# Reshaping a nanobody against a flavin reductase

The target is a flavin reductase from Limosilactobacillus. The site combines a helical face, a neighbouring strand and nearby loops, offering both hydrophobic and charged side chains. The binder is a nanobody, with three variable loops (CDR1 to CDR3) on a framework. All structures and effects here are predicted, and none comes from a binding measurement.

Target sequence: MKEGLTVRMLIINGSPLKDGAVRAITNRFSAGAQEAGHEVIQFNAGSDPLPMLHVDHEQNFQLTNQRLSELKEQMIKADTIVFTTPLYFFGMSAQMKTVIDYMQFWTKELRKEKTAVLIAVAETDNFDNIKSEFKEIFDDLGWRFGGQVLAGKVTGPDHLRFYPEVAYELGKSL

Starting nanobody: QVQLQESGGGLVQAGGSLRLSCAASGNPLSFLVLGWYRQAPGKEREFVAAILRSGSTYYADSVKGRFTISRDNAKNTVYLQMNSLKPEDTAVYYCASIVSDYWGQGTQVTVSS

Backbone model:
């Protein structure tokens, strides 16, 4: 249960495109959240990607990148975390998956009361796999589901259908 | 928890009309965007219409001009008025709370030629 009227929201954008349907819908969500008085910070995991999870010469996971430290800090401080991603082959982008992989190493700090939101954009209406995967992640971390925008049959930023207005209303309601 | 209960389905002749109802209950998030989807045998579930709490409405191209979605905020109920029905409108119609991802159990609409 979220306390107070103003929260810190972190939007993690996993789209590799600087301009496109994911960003357009995400910007509308952000506008709604800001209108409600929330503090909104975005992390660009998509067009400015993190290195994939890897090991060093001694077989230790490399977790000390500066941008990773910033992301970890922002995630720990946030009351609400918004994951926004295109679907490629029915799943999140590789860039978003990279964030998810690193989160596995931060579970001690992230298992706190938070609200989580999923924004996903696809050319089809098939969101079964991505919904299931994020539900498992949120449940494991003990995060409350704050809603979703599953924007299907979106072929580009000129064909967004009604999803920008849905995103705005969701952001404003949180 | 969100609960969605559809009613109003049935058998109707082509060219006829039906009105579907969906009573919704649950937290305020459940009522932000309510909509109707349908699924014909052997086909994927498809979007039909949505209505936001603001009153804004959206329709699939295949039903524009024939179907009207509306809501009664006092009753937390959404309606789908279906006119000029065609055999291809035959499907199970589902009410959905779109941002919460809750679905009703569906109501059958059958349009005979």
């Amino acid at each position: 249960m979220k306390e107070g009227l103003t929260v810190r929201m972190l939007i993690i954008n996993g789209s590799p495109l600087k301009d496109g349907a994911v960003r357009a819908i995400t910007n509308r969500f952000s506008a709604g959240a800001q209108e409600a008085g929330h503090e909104v910070i975005q992390f660009n995991a998509g067009s400015d990607p993190l290195p994939m999870l890897h090991v060093d010469h001694e077989q230790n996971f490399q977790l000390t990148n500066q941008r990773l430290s910033e992301l970890k800090e922002q995630m720990i401080k946030a009351d609400t975390i918004v994951f926004t991603t295109p679907l490629y082959f029915f799943g999140m982008s590789a860039q978003m998956k990279t964030v998810i992989d690193y989160m596995q190493f931060w579970t001690k700090e992230l298992r706190k009361e938070k609200t989580a939101v999923l924004i996903a954009v696809a050319e089809t209406d098939n969101f079964d796999n991505i919904k299931s995967e994020f539900k498992e992640i949120f449940d494991d971390l003990g995060w409350r589901f704050g809603g979703q925008v599953l924007a299907g049959k979106v072929t580009g930023p000129d064909h967004l259908r009604f999803y920008p207005e849905v995103a705005y209303e969701l952001g404003k309601s949180l | 928890q969100v609960q969605l209960q559809e009613s109003g389905g049935g058998l109707v002749q082509a060219g006829g009309s039906l009105r579907l109802s969906c009573a919704a209950s649950g937290n305020p998030l459940s009522f932000l965007v309510l909509g109707w989807y349908r699924q014909a045998p052997g086909k994927e579930r498809e979007f039909v219409a949505a209505i936001l709490r603001s009153g804004s409405t959206y329709y699939a191209d295949s039903v524009k001009g024939r179907f009207t979605i509306s809501r009664d905020n006092a009753k937390n109920t959404v309606y789908l008025q279906m006119n000029s029905l065609k055999p291809e409108d035959t499907a199970v119609y589902y009410c959905a709370s779109i941002v919460s991802d809750y679905w009703g159990q569906g109501t059958q609409v059958t349009v005979s030629s």

Numbering is sequential along each chain, not by an antibody scheme, and every residue numbered above 113 belongs to the target. Each variant is built on the running best and compared with it.

## L32I, L52E and S100T

What does one substitution in each CDR do? Predicted binding is weaker. Leu52 lay against target Glu165, whereas Glu52 sits near Glu169, where like charges probably repel. Ile32 trades Leu32's contact with target Leu170 for Glu169, and position 100 still only grazes Phe145. The starting design stays.

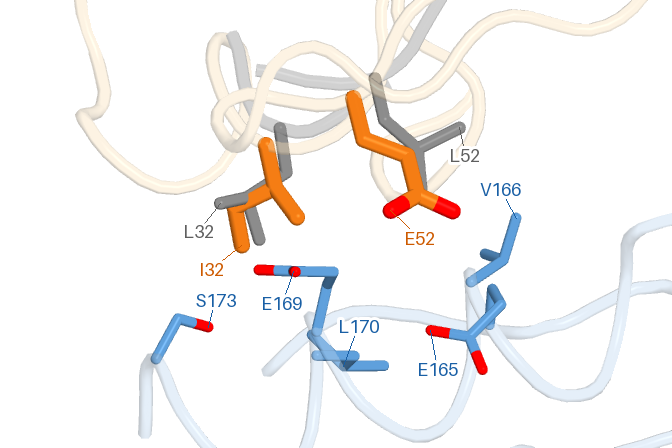
L32I and L52E near target Glu165, Glu169 and Leu170, with old side chains gray, new ones orange and target residues blue. Throughout, dashed lines are the polar contacts of just the one model drawn; some don't hold up in repeat predictions, and the text doesn't count them.

## L32S and L52D

How do serine in CDR1 and aspartate in CDR2 fare? The variant is predicted to bind far worse, and no reliable complex emerges. Replacing the leucines that touched target Leu170 and Glu165 plausibly removes hydrophobic packing while bringing negative charge to an acidic helix.

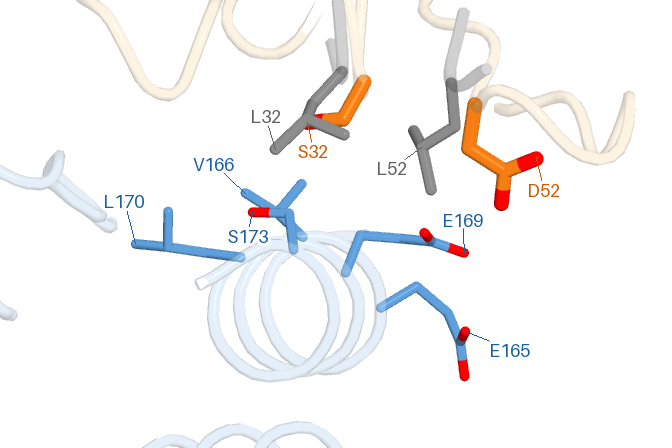
L52D and L32S beside target Glu165, Glu169 and Leu170.

## Y58H, S100N and D101L

What about changing CDR2 and CDR3 together? This is predicted to impair binding severely. His58 keeps the tyrosine's contact with target Phe162 and adds a hydrogen bond to Glu165, while Asn100 makes only glancing contacts. Leu101 reaches target Phe127 but cannot replace Asp101's salt bridge to Lys131. Binder Val99 also loses its backbone hydrogen bond to Gln148, suggesting that CDR3 has lost its anchoring.

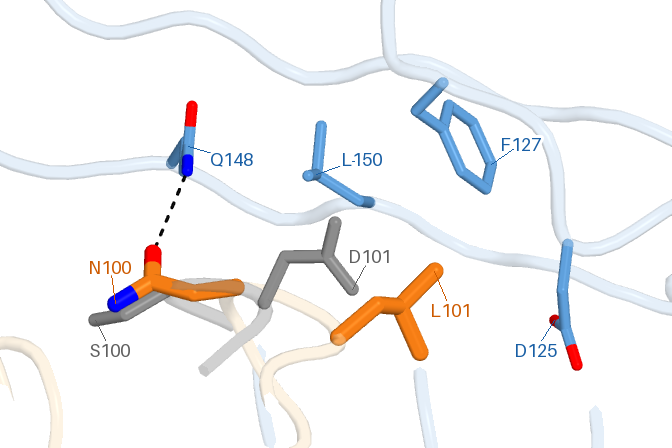
D101L and S100N near target Phe127 and Gln148, with the old binder laid onto the new pose.

## L29T, L32I and S56R

What follows from altering CDR1 and CDR2 this way? Predicted binding is stronger, making this the running best. Thr29 hydrogen-bonds to target Ser173, which leucine merely brushed, and Ile32 rests on Val166, Glu169 and Leu170. Arg56 forms a salt bridge with Glu165, where serine had no lasting contact. Binder Arg53 and Ser54 also engage Glu169 and Glu165, respectively. Complementing the acidic helix probably helps, though no substitution is tested alone.

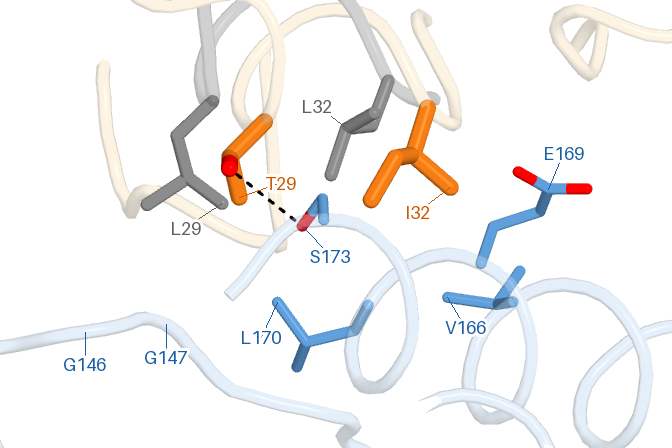
L32I and L29T against target Val166, Glu169, Leu170 and Ser173.

## I32G, Y58F and I98L

Does a substitution in every CDR shift the balance? The combination is predicted to be deleterious. Phe58 and Leu98 both touch target Phe162, but position 98 gives up its backbone hydrogen bond to Gln148. Gly32 has no side chain to cover the helix as isoleucine did, and the Thr29–Ser173 and Arg53–Glu169 links disappear.

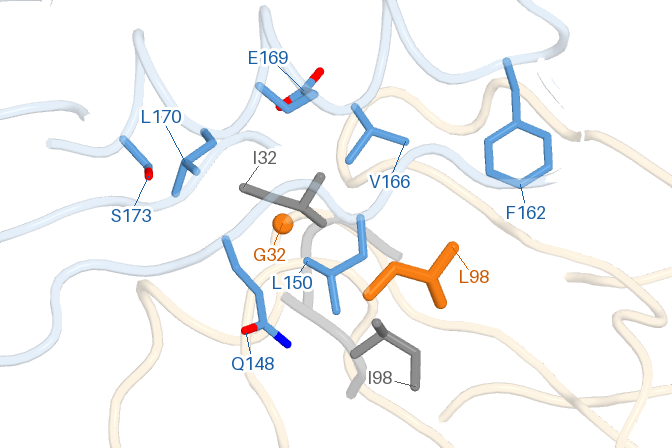
I32G and I98L with target Gln148, Phe162, Val166 and Leu170.

## I32V and D101E

What happens when one side chain shrinks and another lengthens? The nanobody is predicted to bind worse. Glu101 preserves the salt bridge to target Lys131 and adds a hydrogen bond to Gln148. Val32, however, only skims Ser173, and the Thr29 and Arg53 links again vanish. Lost helix contacts may outweigh the gain.

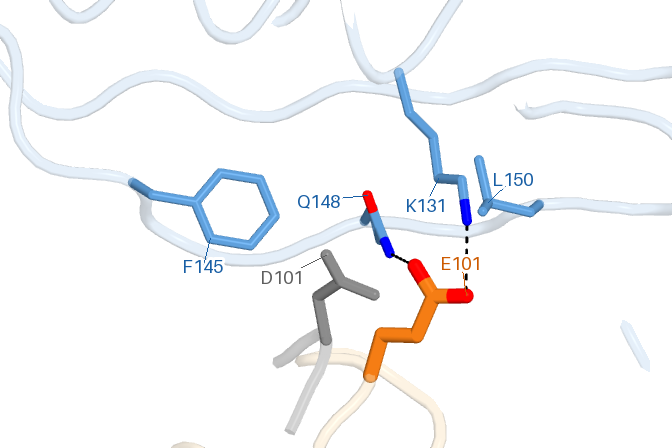
D101E beside target Lys131 and Gln148.

## T29A and L52S

How do smaller residues in CDR1 and CDR2 behave? Predicted binding weakens. Ala29 lacks the hydroxyl that bonded to target Ser173. Ser52 hydrogen-bonds to Glu169 but abandons leucine's packing on Phe162, Glu165 and Val166, and the nanobody shifts position. A polar contact seems a poor exchange for that coverage.

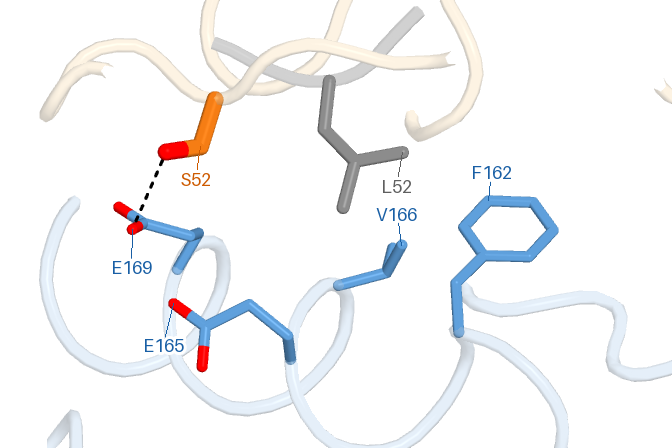
L52S near target Phe162, Glu165, Val166 and Glu169.

## S100G and D101E

What if both substitutions fall in CDR3? Predicted binding is much weaker. Glu101 again holds target Lys131 and Gln148, and Gly100, like serine, hardly touches anything. These local contacts do not explain the drop. Glycine may loosen the loop, and binder residues 29, 32 and 52 all lose contacts.

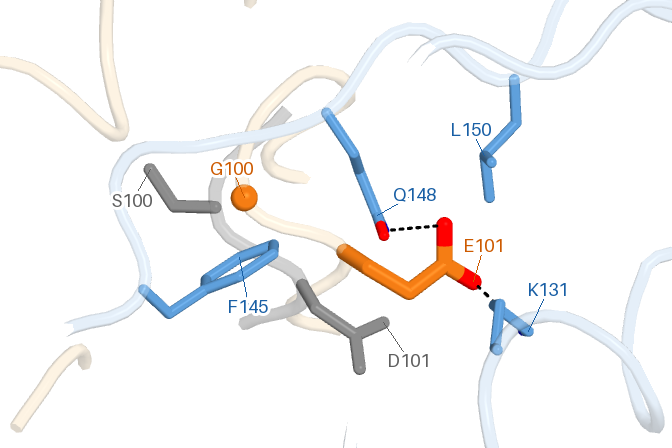
D101E and S100G near target Lys131, Phe145 and Gln148.

## V33N, S54Y and I98Y

Can the CDRs take an asparagine and two tyrosines? These are predicted to be strongly deleterious, leaving no dependable pose. Val33 had packed against target Val166, Ser54 had bonded to Glu165, and Ile98's backbone to Gln148. Added polarity at 33 or bulk elsewhere could be responsible.

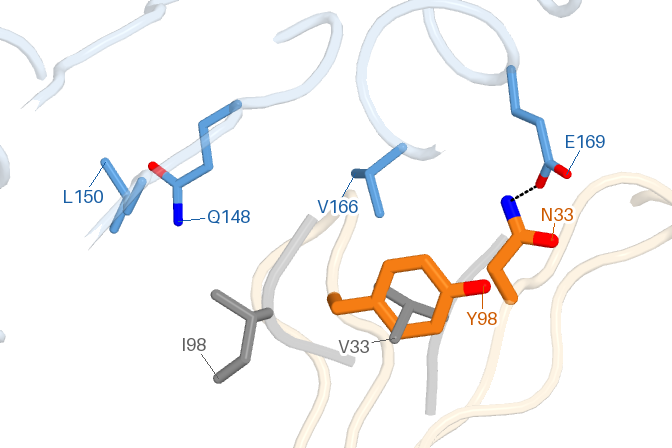
I98Y and V33N with target Gln148, Leu150 and Val166.

## Y58R and V99L

How does arginine in CDR2 combine with leucine in CDR3? The pair is predicted to impair binding greatly, and the complex cannot be placed with confidence. Arginine replaces a ring on target Phe162 and might be repelled by neighbouring Arg161. Leucine lacks valine's beta branch, which may support the backbone pairing with Gln148.

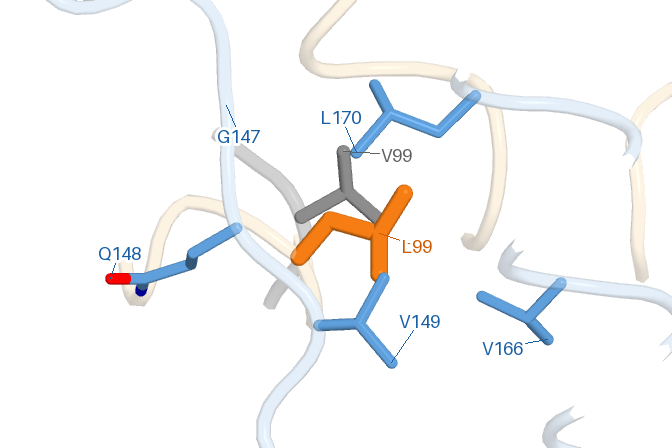
V99L beside target Gln148, Val149 and Leu170.

## L52E, R53S and Y58M

What comes of three substitutions within CDR2? Predicted binding is far weaker, with no trustworthy pose. The variant replaces Leu52 and Tyr58, both on target Phe162, and removes Arg53's salt-bridging charge. A more negative loop probably suits Glu165 and Glu169 poorly.

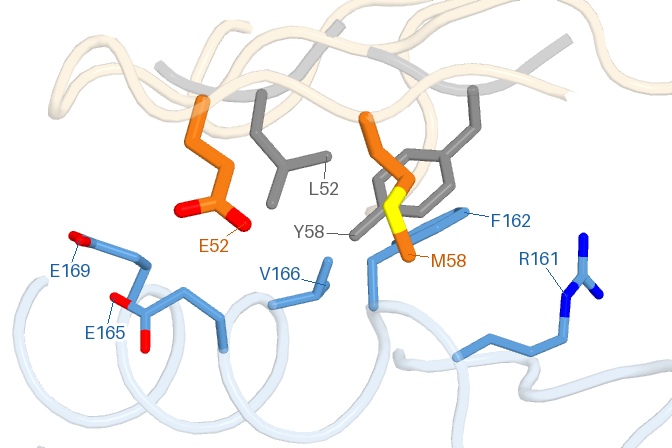
L52E and Y58M near target Phe162, Glu165 and Glu169.

## T29Y and S100I

What do larger side chains in CDR1 and CDR3 bring? The variant is predicted to bind much worse. Tyr29 lies against target Ser173 and Leu174 without threonine's hydrogen bond, while Ile100 remains marginal at Phe145. The Ile32–Val166, Leu52–Phe162 and Ser54–Glu165 contacts go, perhaps because the rigid ring nudges the binder aside.

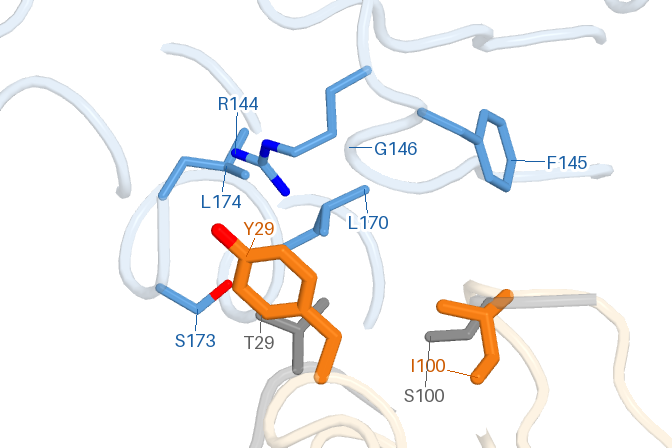
T29Y and S100I near target Phe145, Ser173 and Leu174.

## T29Y, L52R and S54H

How does that tyrosine fare alongside CDR2 substitutions? Predicted binding falls sharply, and no convincing complex forms. The side chains that bonded to target Ser173 and Glu165 are replaced, as is the leucine on Phe162 and Val166. Position 52 may need hydrophobic packing more than charge of either sign.

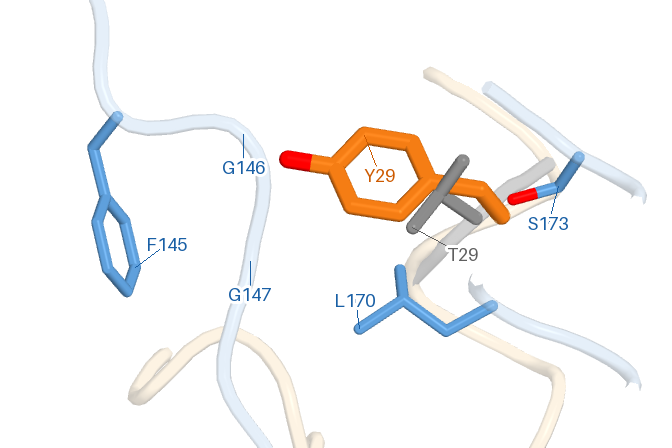
T29Y near target Leu170 and Ser173, with the variant laid onto the earlier design's pose.

## T29R, Y58D and I98Q

What does a polar residue in each CDR do? The set is predicted to improve binding and becomes the running best. Arg29 keeps the hydrogen bond to target Ser173 and lays its flexible chain along Leu170 and Leu174. Asp58 still touches Phe162 and adds a salt bridge to Arg161. Gln98 retains the backbone bond to Gln148, while packing on Leu150 and bonding to its backbone. Together, these gains apparently outweigh losing the Arg53–Glu169 bridge.

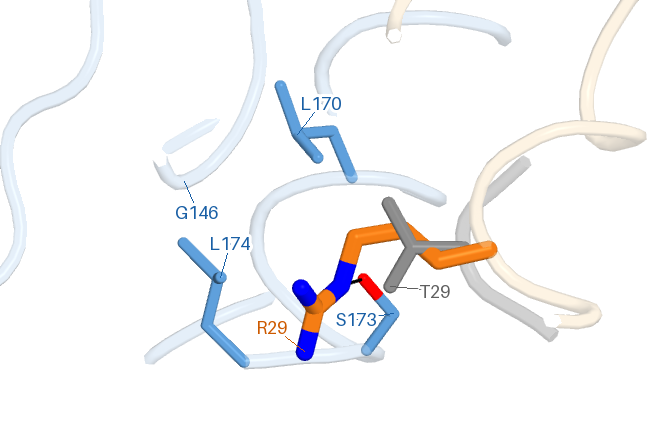
T29R against target Leu170, Ser173 and Leu174.

## A50G and V99I

What is the effect of trimming CDR2 and enlarging CDR3? It is predicted to be beneficial, and both substitutions are kept. Gly50 largely gives up alanine's contact with target Phe162. Ile99, beta-branched like valine, preserves the backbone pairing with Gln148 and packs there instead of on Leu170. Binder framework residues Glu44 and Phe47 gain hydrogen bonds to target Asn126 and Asp125, respectively, while Arg29 loses its Ser173 bond and leucine contacts. A subtle reseating may explain the gain, but neither substitution is isolated.

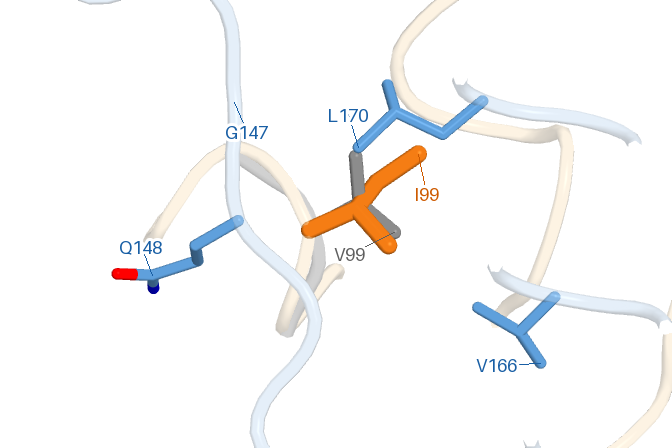
V99I beside target Gln148 and Leu170.

## The design with L29R, L32I, A50G, S56R, Y58D, I98Q and V99I

This variant is the overall best, with a confidently modelled interface and predicted binding far stronger than at the start.

Final nanobody: QVQLQESGGGLVQAGGSLRLSCAASGNPRSFIVLGWYRQAPGKEREFVAGILRSGRTDYADSVKGRFTISRDNAKNTVYLQMNSLKPEDTAVYYCASQISDYWGQGTQVTVSS

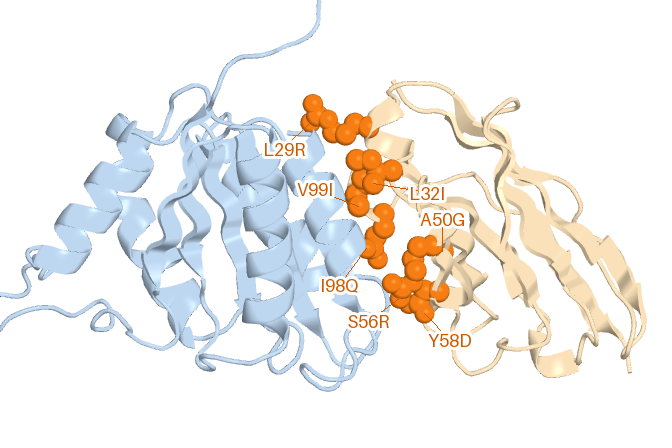
The final complex, with the target pale blue, the binder pale orange and side chains that differ from the start as orange spheres.

## What this target wants

The predictions favor hydrophobic cover for target Phe162 and Val166, supplied by binder Val33 and Leu52, with Phe47 and Ile32 alongside. Around that patch, they favor complementary polar groups: Arg56 and Ser54 for target Glu165, Asp58 for Arg161, and Asp101 for Lys131. Along the strand, they favor glutamine at binder position 98 and a beta-branched residue at 99, hydrogen-bonded to Gln148 and, through Gln98, to Leu150. Threonine or arginine at 29 appears to suit target Ser173.

Predicted binding is weaker in variants with polar or charged residues at 52, residues smaller than isoleucine at 32, tyrosine at 29, or replacements for Ser100 or Asp101. Because substitutions always came in groups, these are patterns to heed rather than isolated effects.